# Side-chain swaps in a minibinder against a DUF4143 protein

The target was a DUF4143 domain-containing protein from *Phocaeicola vulgatus*, possibly a single domain of it.

Target sequence: MQEPEGEYDTLSNYLGYIEEAFLAYKTERYNIKGKDVVAGNCKYYLNDLSFKNFLYPGFAYGVGYLLENAVYLELRRLGYIVYTGSFRDKEVDFVAMKDDRVIYLQATYMLETAQTMEREYAPLLTIGDNYEKYVVSMDEVQFPSNEGVRHIQAWNLKEIL

Starting binder: MSRYSEAEVERLAEELLRRLAEASERAPDPEALARDALRIGRDFGFNEFQLHLLLILVAPAEAVKGGSEGAKEAVRRMLRSYARSVLRSQ

Computed backbone of the complex, before any changes:
């Protein structure tokens, strides 16, 4: 969930209470070009996926967010500092940092169409640095590398981390 | 080094799918199914991240009630492939 800055102070207060109750982790935004954390809207990930996703109507419509949240928790468990990436007018799901390593990741449930593949790969392809770039999905098959952006199935994520 | 042969992987994956299908038929609500799926996954040695992915694959099976048989089989195929992958990693 992302909040608009300054206009929704009441919502920001509720999110702060949720964080204090240890129900969610706050993820700051990282300006990829400027290499700095930026103030403003933050993303929140639940600390327990079974709590949210089976209690809300429309659960099936949230599988993409479920996967995104699961990847966040695994990165955190493996010791990565995790940000939401910002690059011009695009968002990258994760900028994960540990020791000297920086990894950019996009998480999507399925890469079903050329349109979906373009949507998930394009933000990573526009980043002009040489850090590792991955698209993580639940697809049964592993897709080949695309201009330095690699695909990995979610259950194989530990192999690259 | 794998704990299981390919034949054992196939047998365990099919047993896991059978138990998940039974849990889906019996569960009174999605929360009960989630708890059963987590318990079943733990019985098969899934770690915490693997359990989260399991829930992500079980959820579409519930959401496609009244969906086409093709959609149901696609979800089942994904779940089977995932189960095999996890069991091979043990």
């Amino acid at each position: 969930m992302q909040e608009p800055e300054g206009e929704y102070d009441t919502l920001s207060n509720y999110l702060g209470y949720i964080e204090e109750a240890f129900l969610a982790y706050k993820t700051e935004r990282y300006n990829i070009k400027g290499k700095d954390v930026v103030a403003g809207n933050c993303k929140y990930y639940l600390n327990d996926l079974s709590f949210k996703n089976f209690l809300y109507p429309g659960f099936a419509y949230g599988v993409g967010y479920l996967l995104e949240n699961a990847v966040y928790l695994e990165l955190r468990r493996l010791g990565y500092i995790v940000y939401t990436g910002s690059f011009r007018d695009k968002e990258v799901d994760f900028v994960a940092m540990k020791d000297d390593r920086v990894i950019y990741l996009q998480a999507t449930y399925m890469l079903e169409t050329a349109q979906t593949m373009e949507r998930e790969y394009a933000p990573l392809l526009t980043i002009g640095d040489n850090y590792e770039k991955y698209v993580v999905s639940m697809d049964e098959v592993q897709f080949p590398s695309n201009e330095g952006v690699r695909h990995i199935q979610a259950w194989n994520l530990k192999e690259i981390l | 080094m794998s704990r299981y042969s390919e034949a054992e992987v196939e047998r365990l994956a099919e047993e896991l799918l059978r138990r998940l299908a039974e849990a889906s038929e019996r569960a009174p609500d999605p929360e009960a199914l989630a708890r059963d799926a987590l318990r079943i996954g733990r019985d098969f040695g899934f770690n915490e991240f693997q359990l989260h992915l399991l829930l992500i694959l079980v959820a579409p099976a519930e959401a496609v009630k009244g969906g086409s048989e093709g959609a149901k089989e696609a979800v089942r195929r994904m779940l089977r492939s995932y189960a095999r992958s996890v069991l091979r990693s043990q």

All structures and changes in binding were computed predictions, and none was confirmed by measurement.

## Round 1

The first swaps took the binder's phenylalanine 49 to leucine and proline 60 to valine. Both sat in helix 3, Phe49 against target Ala70, Glu74, Ala154 and Leu157, and Pro60 against target Val63.

With these installed, the design was predicted to be a far inferior binder, and the start remained the running best. No reliable complex emerged. Leucine may have underfilled the ring's site, though valine could share the blame.

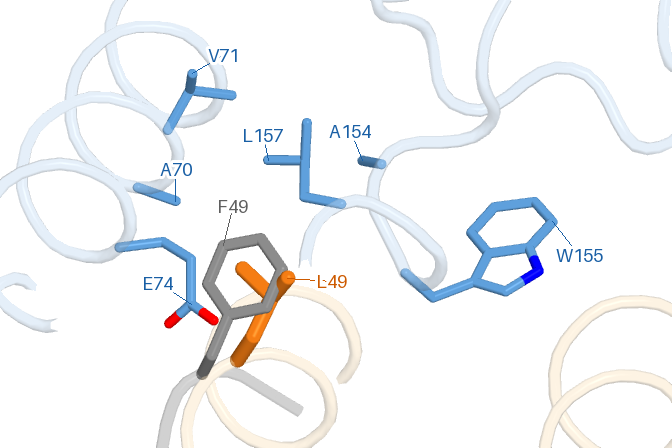
Phenylalanine 49 to leucine near target Ala70, Glu74, Ala154 and Leu157, with the old side chain gray, the new one orange and target residues blue. Here and below, any dashes link polar atoms that lie close in one sampled model; the text follows the consensus of the predictions, so the two can differ.

## Round 2

In helix 3, leucine 53 went to methionine and leucine 55 to valine. Leu53 had rested on target Met138, Ala154 and Trp155, and Leu55 on target Phe54.

With both applied, predicted binding was greatly reduced, and they were dropped. The binder found no convincing placement. Both swaps were hydrophobic, so shape probably mattered as well as greasiness.

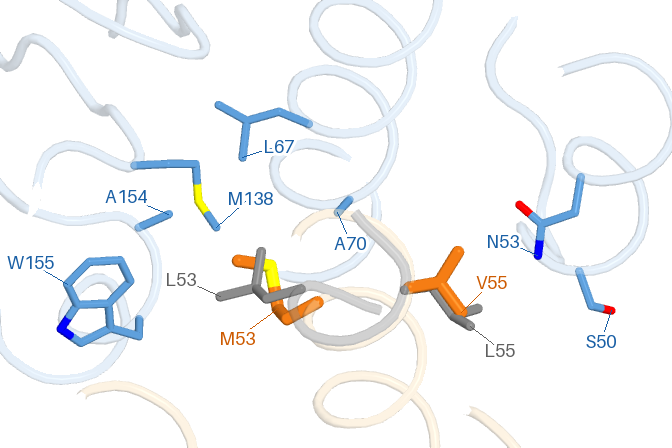
Leucine 53 to methionine and leucine 55 to valine, near target Ser50, Met138, Ala154 and Trp155.

## Round 3

This round changed phenylalanine 49 to valine and, in helix 4, serine 81 to arginine and serine 85 to isoleucine. Phe49 had occupied the site around target Ala70, while the serines touched target Glu140 and Trp155, respectively.

Swapping these in left a much weaker predicted binder, which was discarded. Its position on the target was uncertain. Valine could have left a cavity, or the larger helix 4 residues could have caused crowding.

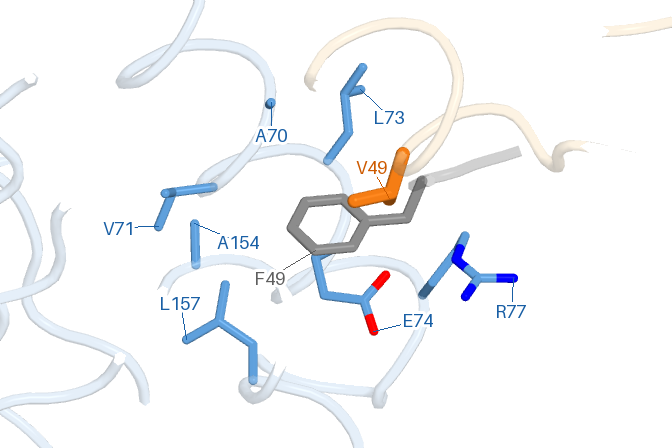
Phenylalanine 49 to valine beside target Ala70, Glu74, Ala154 and Leu157.

## Round 4

Isoleucine 56 became phenylalanine, alanine 59 glutamate and tyrosine 82 histidine. Ile56 had lain against target Leu66, Leu67 and Tyr109, Ala59 against target Phe59, and Tyr82 against target Trp155.

This variant was modelled to bind more loosely and was not kept. The binder shifted, with Phe56 retaining the target leucines, reaching Ala70 and hydrogen-bonding through its backbone to Tyr109. The other two kept their partners, and binder Ser85 gained a hydrogen bond to target Asn156. Perhaps accommodating the new ring cost more than these contacts repaid.

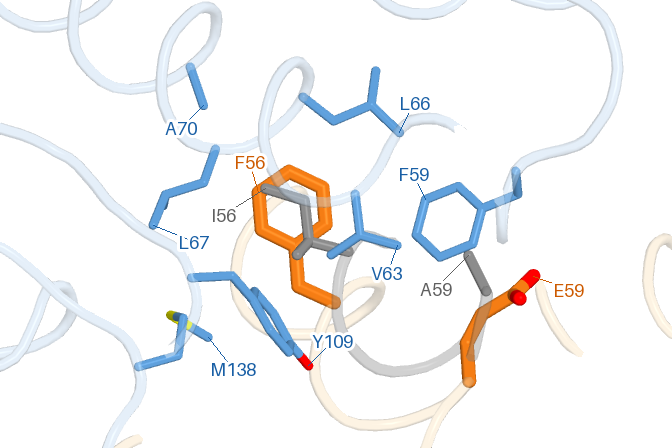
Isoleucine 56 to phenylalanine and alanine 59 to glutamate, among target Phe59, Leu66, Leu67 and Tyr109.

## Round 5

Three swaps came together: phenylalanine 49 to tryptophan, leucine 57 to tryptophan and arginine 77 to isoleucine. Phe49 had sat between target Ala70 and Ala154, Leu57 had touched target Met138, and Arg77 had grazed target Glu140.

Next to the running best, the variant was predicted to bind far worse and was set aside. No dependable pose was found, possibly because two indoles were too bulky for this face of helix 3.

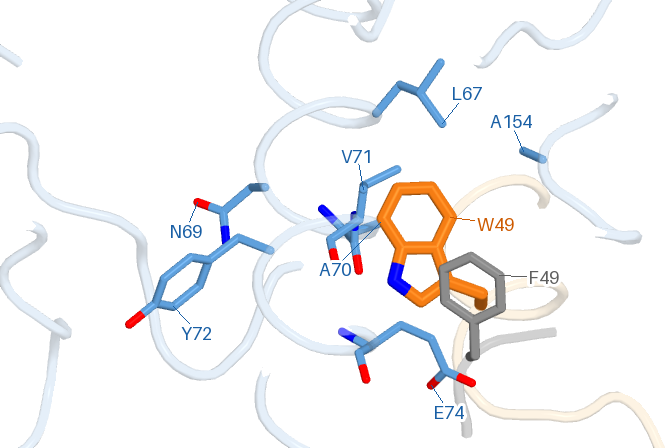
Phenylalanine 49 to tryptophan, overlaid on the earlier pose, with target Leu67, Ala70, Glu74 and Ala154.

## Round 6

Here phenylalanine 49 went to glutamate, leucine 53 to arginine and leucine 55 to alanine. The first two had covered the target patch around Ala154, and Leu55 had met target Phe54.

Predicted binding fell sharply, so the running best stood. The complex could not be modelled with confidence. Burying charges on a largely nonpolar patch was probably costly, especially with Glu49 near target Glu74.

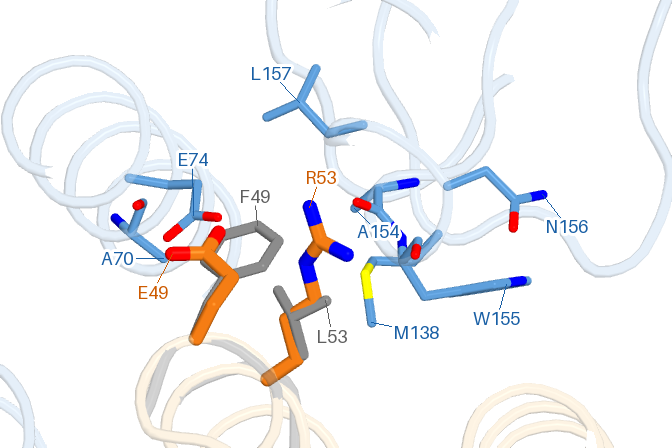
Phenylalanine 49 to glutamate and leucine 53 to arginine, overlaid on the earlier pose, with target Glu74, Met138, Ala154 and Trp155.

## Round 7

Proline 60 was changed to glutamate and methionine 78 to glutamine. Pro60 had touched target Val63, and Met78, in helix 4, had leaned on target Tyr109 and Met110.

With the pair installed, the design was predicted to be a far superior binder and became the running best. Glu60 lay against target Tyr109, while Gln78 hydrogen-bonded to that tyrosine and to the backbone of target Met138. The amide probably satisfied polar groups that methionine could not, and removing proline may have relaxed helix 3. Neither swap was tested alone.

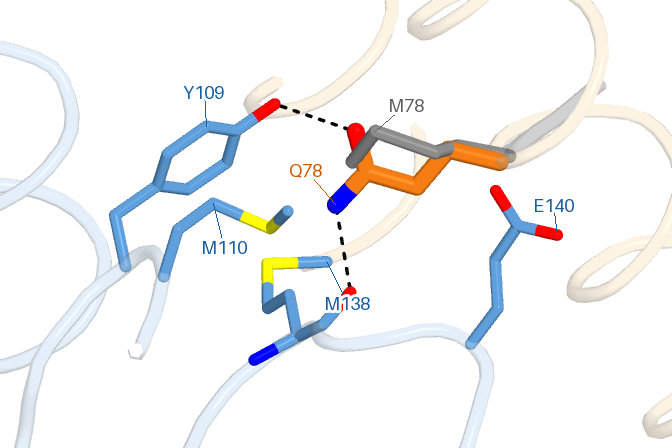
Methionine 78 to glutamine beside target Tyr109, Met110, Met138 and Glu140.

## Round 8

The swaps were glutamate 31 to arginine, glutamine 50 to histidine and glycine 70 to glutamate. Glu31, in helix 2, had touched target Lys52; the other two had no persistent target partner.

With these applied, predicted binding was enhanced, and all three were carried into the new running best. His50 rested on target Trp155 and hydrogen-bonded to its backbone, and binder Ser81 gained a bond to the backbone of target Glu140. Arg31 only brushed target Leu55, and Glu70 made no lasting contact. Histidine was thus the likeliest contributor, though it was not isolated.

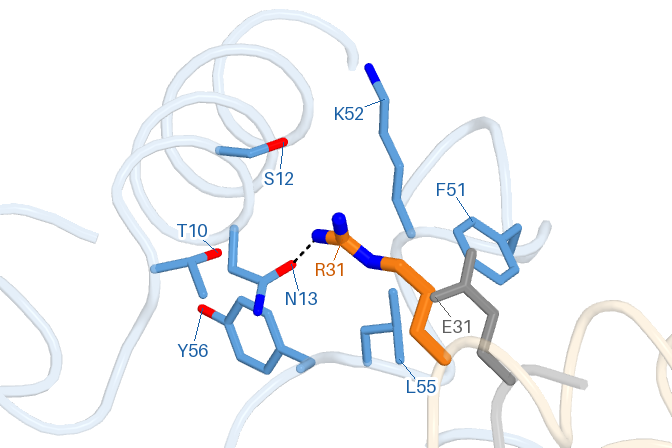
Glutamate 31 to arginine near target Phe51, Lys52, Leu55 and Tyr56.

## Round 9

Histidine 50 went to isoleucine, alanine 59 to phenylalanine and serine 85 to asparagine. His50 and Ser85 had both hydrogen-bonded to target Trp155, while Ala59 had skimmed target Phe54.

Swapping these in gave a weaker predicted binder, and they were rejected. Ile50 and Asn85 still touched target Trp155 without either bond, and Phe59 scarcely reached target Lys52 and Leu66. Binder Ser81 also lost its bond to target Glu140. Packing alone apparently did not replace the polar contacts.

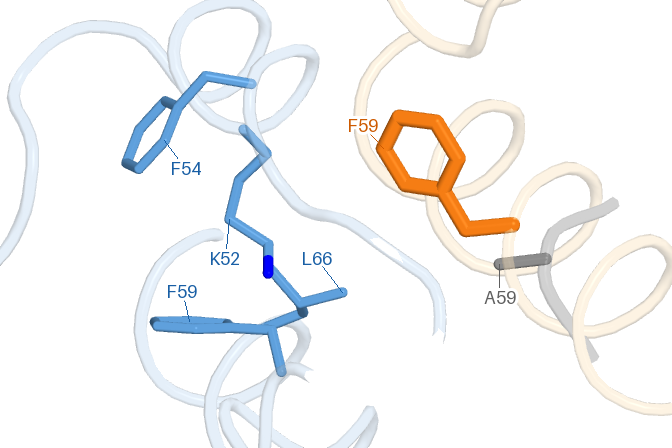
Alanine 59 to phenylalanine among target Lys52, Phe54, Phe59 and Leu66.

## Round 10

Phenylalanine 49 became leucine, leucine 53 methionine and glutamine 78 aspartate. The first two had shared target Ala154, and Gln78 had bridged target Tyr109 and Met138.

This variant was computed to bind far more loosely and was dropped. The pose moved, Leu49 lost target Ala154, and Met53 traded target Trp155 for Leu67 and Ala70. Asp78 made neither hydrogen bond, plausibly because it was shorter and lacked a side-chain donor. Binder Arg42 also came near the like charge of target Lys52.

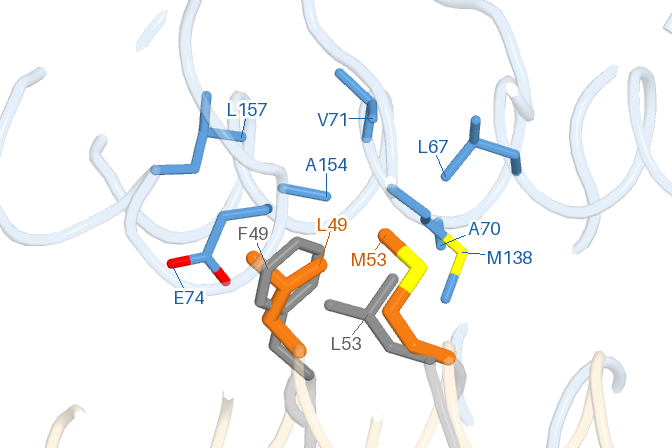
Phenylalanine 49 to leucine and leucine 53 to methionine, with target Leu67, Ala70, Met138 and Ala154.

## Round 11

This round took alanine 32 to valine, isoleucine 56 to phenylalanine and alanine 63 to valine. Neither alanine had a stable target contact, whereas Ile56 nestled among target Val63, Leu66, Leu67, Tyr109 and Met138.

Next to the running best, the variant was predicted to bind worse and was not retained. Phe56 kept the same neighbors, binder Val63 met target Val63, and Val32 remained unengaged. However, binder Gln78 and Ser81 lost their bonds to the target backbone, and Arg77 came off target Glu140. The added bulk may have nudged helix 4 away.

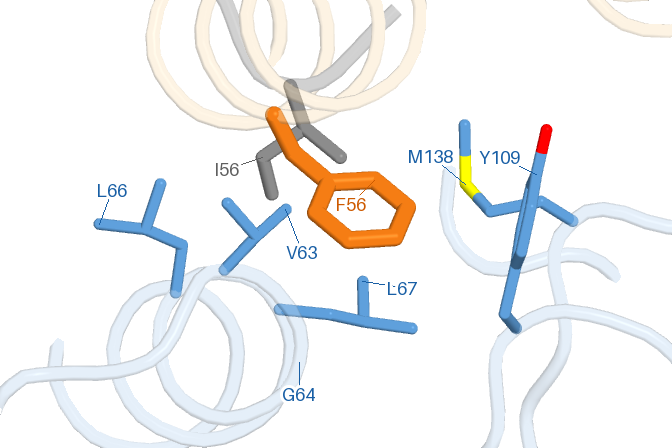
Isoleucine 56 to phenylalanine among target Val63, Leu66, Leu67, Tyr109 and Met138.

## Round 12

Alanine 34 was swapped to leucine, leucine 53 to asparagine and isoleucine 56 to proline. Ala34 had touched target Phe54, and the other two had spanned the target's hydrophobic surface from Val63 to Trp155.

Predicted binding dropped steeply, leaving the running best in place. No trustworthy arrangement appeared. Proline probably disrupted helix 3, and asparagine would have put an amide against nonpolar partners.

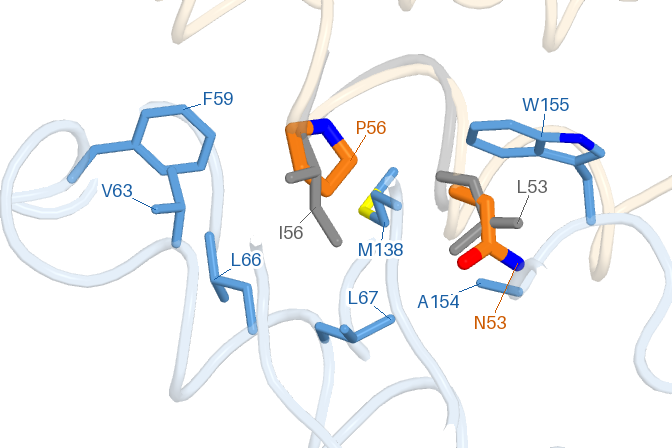
Isoleucine 56 to proline and leucine 53 to asparagine, overlaid on the earlier pose, with target Val63, Leu67, Met138 and Trp155.

## Round 13

The swaps were arginine 31 to aspartate, alanine 59 to valine and tyrosine 82 to phenylalanine. Arg31 and Ala59 had lightly touched target Leu55 and Phe54, respectively, and Tyr82 had lain on target Trp155.

With these installed, the design was predicted to be a roughly equivalent binder and did not displace the running best. Asp31 had no regular partner, Val59 met target Phe54 and Val63, and Phe82 stayed on target Trp155. Neither the charge at 31 nor the hydroxyl at 82 seemed important.

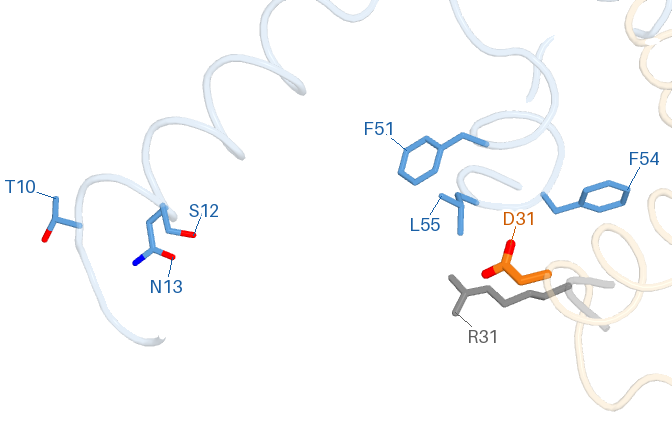
Arginine 31 to aspartate near target Asn13, Phe51, Phe54 and Leu55.

## Round 14

Leucine 53 went to histidine, leucine 57 to tyrosine and serine 81 to methionine. Both leucines had pressed on target Met138, and Ser81 had bonded to the backbone of target Glu140.

With these applied, predicted binding was greatly reduced, and the variant was abandoned. It had no well-defined pose. The polar rings may have fitted poorly around target Met138, and methionine could not supply serine's hydroxyl.

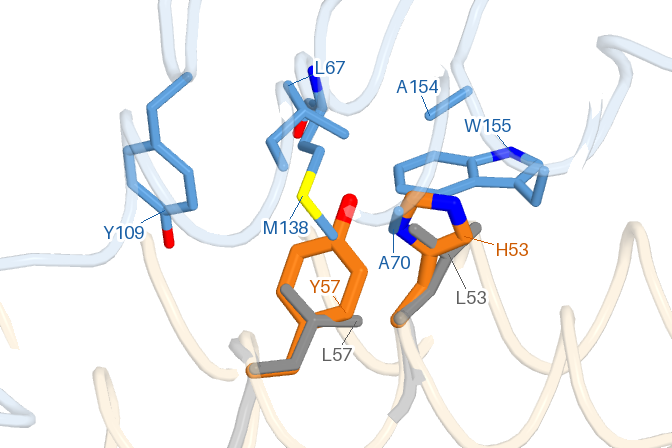
Leucine 53 to histidine and leucine 57 to tyrosine, overlaid on the earlier pose, with target Tyr109, Met138, Ala154 and Trp155.

## Round 15

Histidine 52 became threonine, alanine 59 tyrosine and serine 85 leucine. His52 had touched target Leu49, Ala59 had grazed target Phe54, and Ser85 had bonded to target Trp155.

Swapping these in left a weaker predicted binder, which was not pursued. Thr52 added target Ala70, and Tyr59 bonded to the backbone of target Leu49 and Ser50, but Leu85 lost serine's bond. The binder shifted, taking Ile56 off target Val63 and Met138, and Glu60 off target Tyr109. The new contacts seemed to come at the expense of central ones.

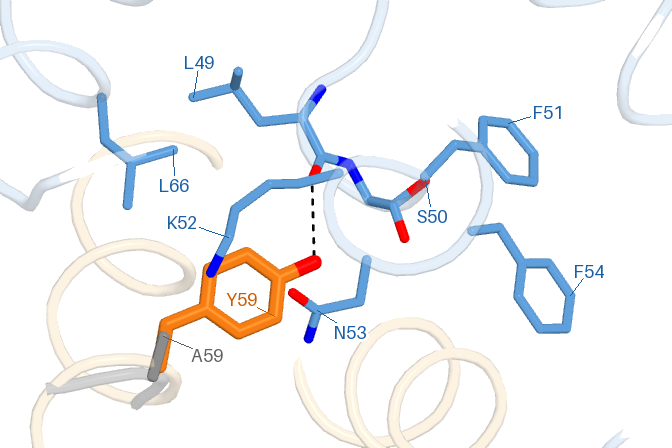
Alanine 59 to tyrosine beside target Leu49, Ser50, Lys52 and Leu66.

## Round 16

Alanine 34 went to leucine and histidine 50 to methionine. Ala34 had sat on target Phe54, and His50 had both touched and bonded to target Trp155.

This variant was modelled to bind more loosely and was not adopted. Leu34 met target Leu55 instead of Phe54. Met50 stayed on target Trp155 without the hydrogen bond, a likely cost that echoed round 9.

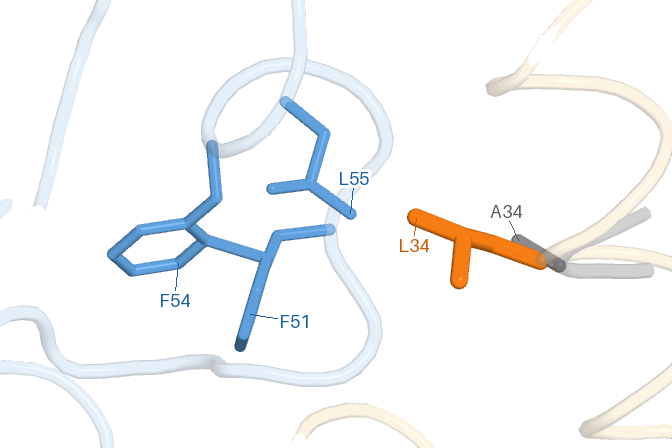
Alanine 34 to leucine near target Phe51, Phe54 and Leu55.

## The design and its interface

The best design came from round 8 and was predicted to bind far better than the start, with a confidently modelled interface. It carried glutamate 31 to arginine, glutamine 50 to histidine, proline 60 to glutamate, glycine 70 to glutamate and methionine 78 to glutamine.

Final binder: MSRYSEAEVERLAEELLRRLAEASERAPDPRALARDALRIGRDFGFNEFHLHLLLILVAEAEAVKGGSEEAKEAVRRQLRSYARSVLRSQ

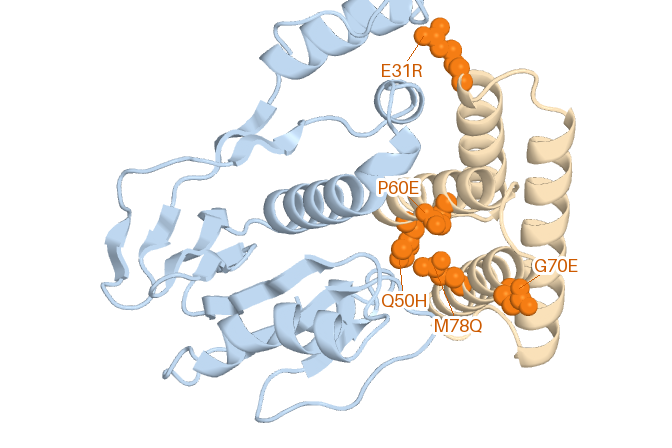
The whole final complex, with the target pale blue, the binder pale orange and side chains that differ from the start as orange spheres.

Because swaps always came in groups, preferences at single positions remained inferences. The predictions favored a hydrophobic ridge on binder helix 3: Phe49 between target Ala70 and Ala154, Leu53 and Leu57 on target Met138, and Ile56 against target Leu66 and Leu67. Every variant that altered this ridge fared worse, whether by size, shape or polarity.

Around it, they favored well-placed polar groups. Binder His50 and Ser85 bonded to target Trp155, Gln78 to target Tyr109 and Met138, and Ser81 to target Glu140, which also formed a salt bridge with binder Arg77. Binder Glu60 rested on target Tyr109. Position 31 appeared permissive, position 59 suited alanine or valine, and position 82 accepted tyrosine or phenylalanine.

The predictions argued against charges, proline or extra bulk within the ridge, large residues at 59, and trading the surrounding hydrogen bonds for hydrophobic contact alone.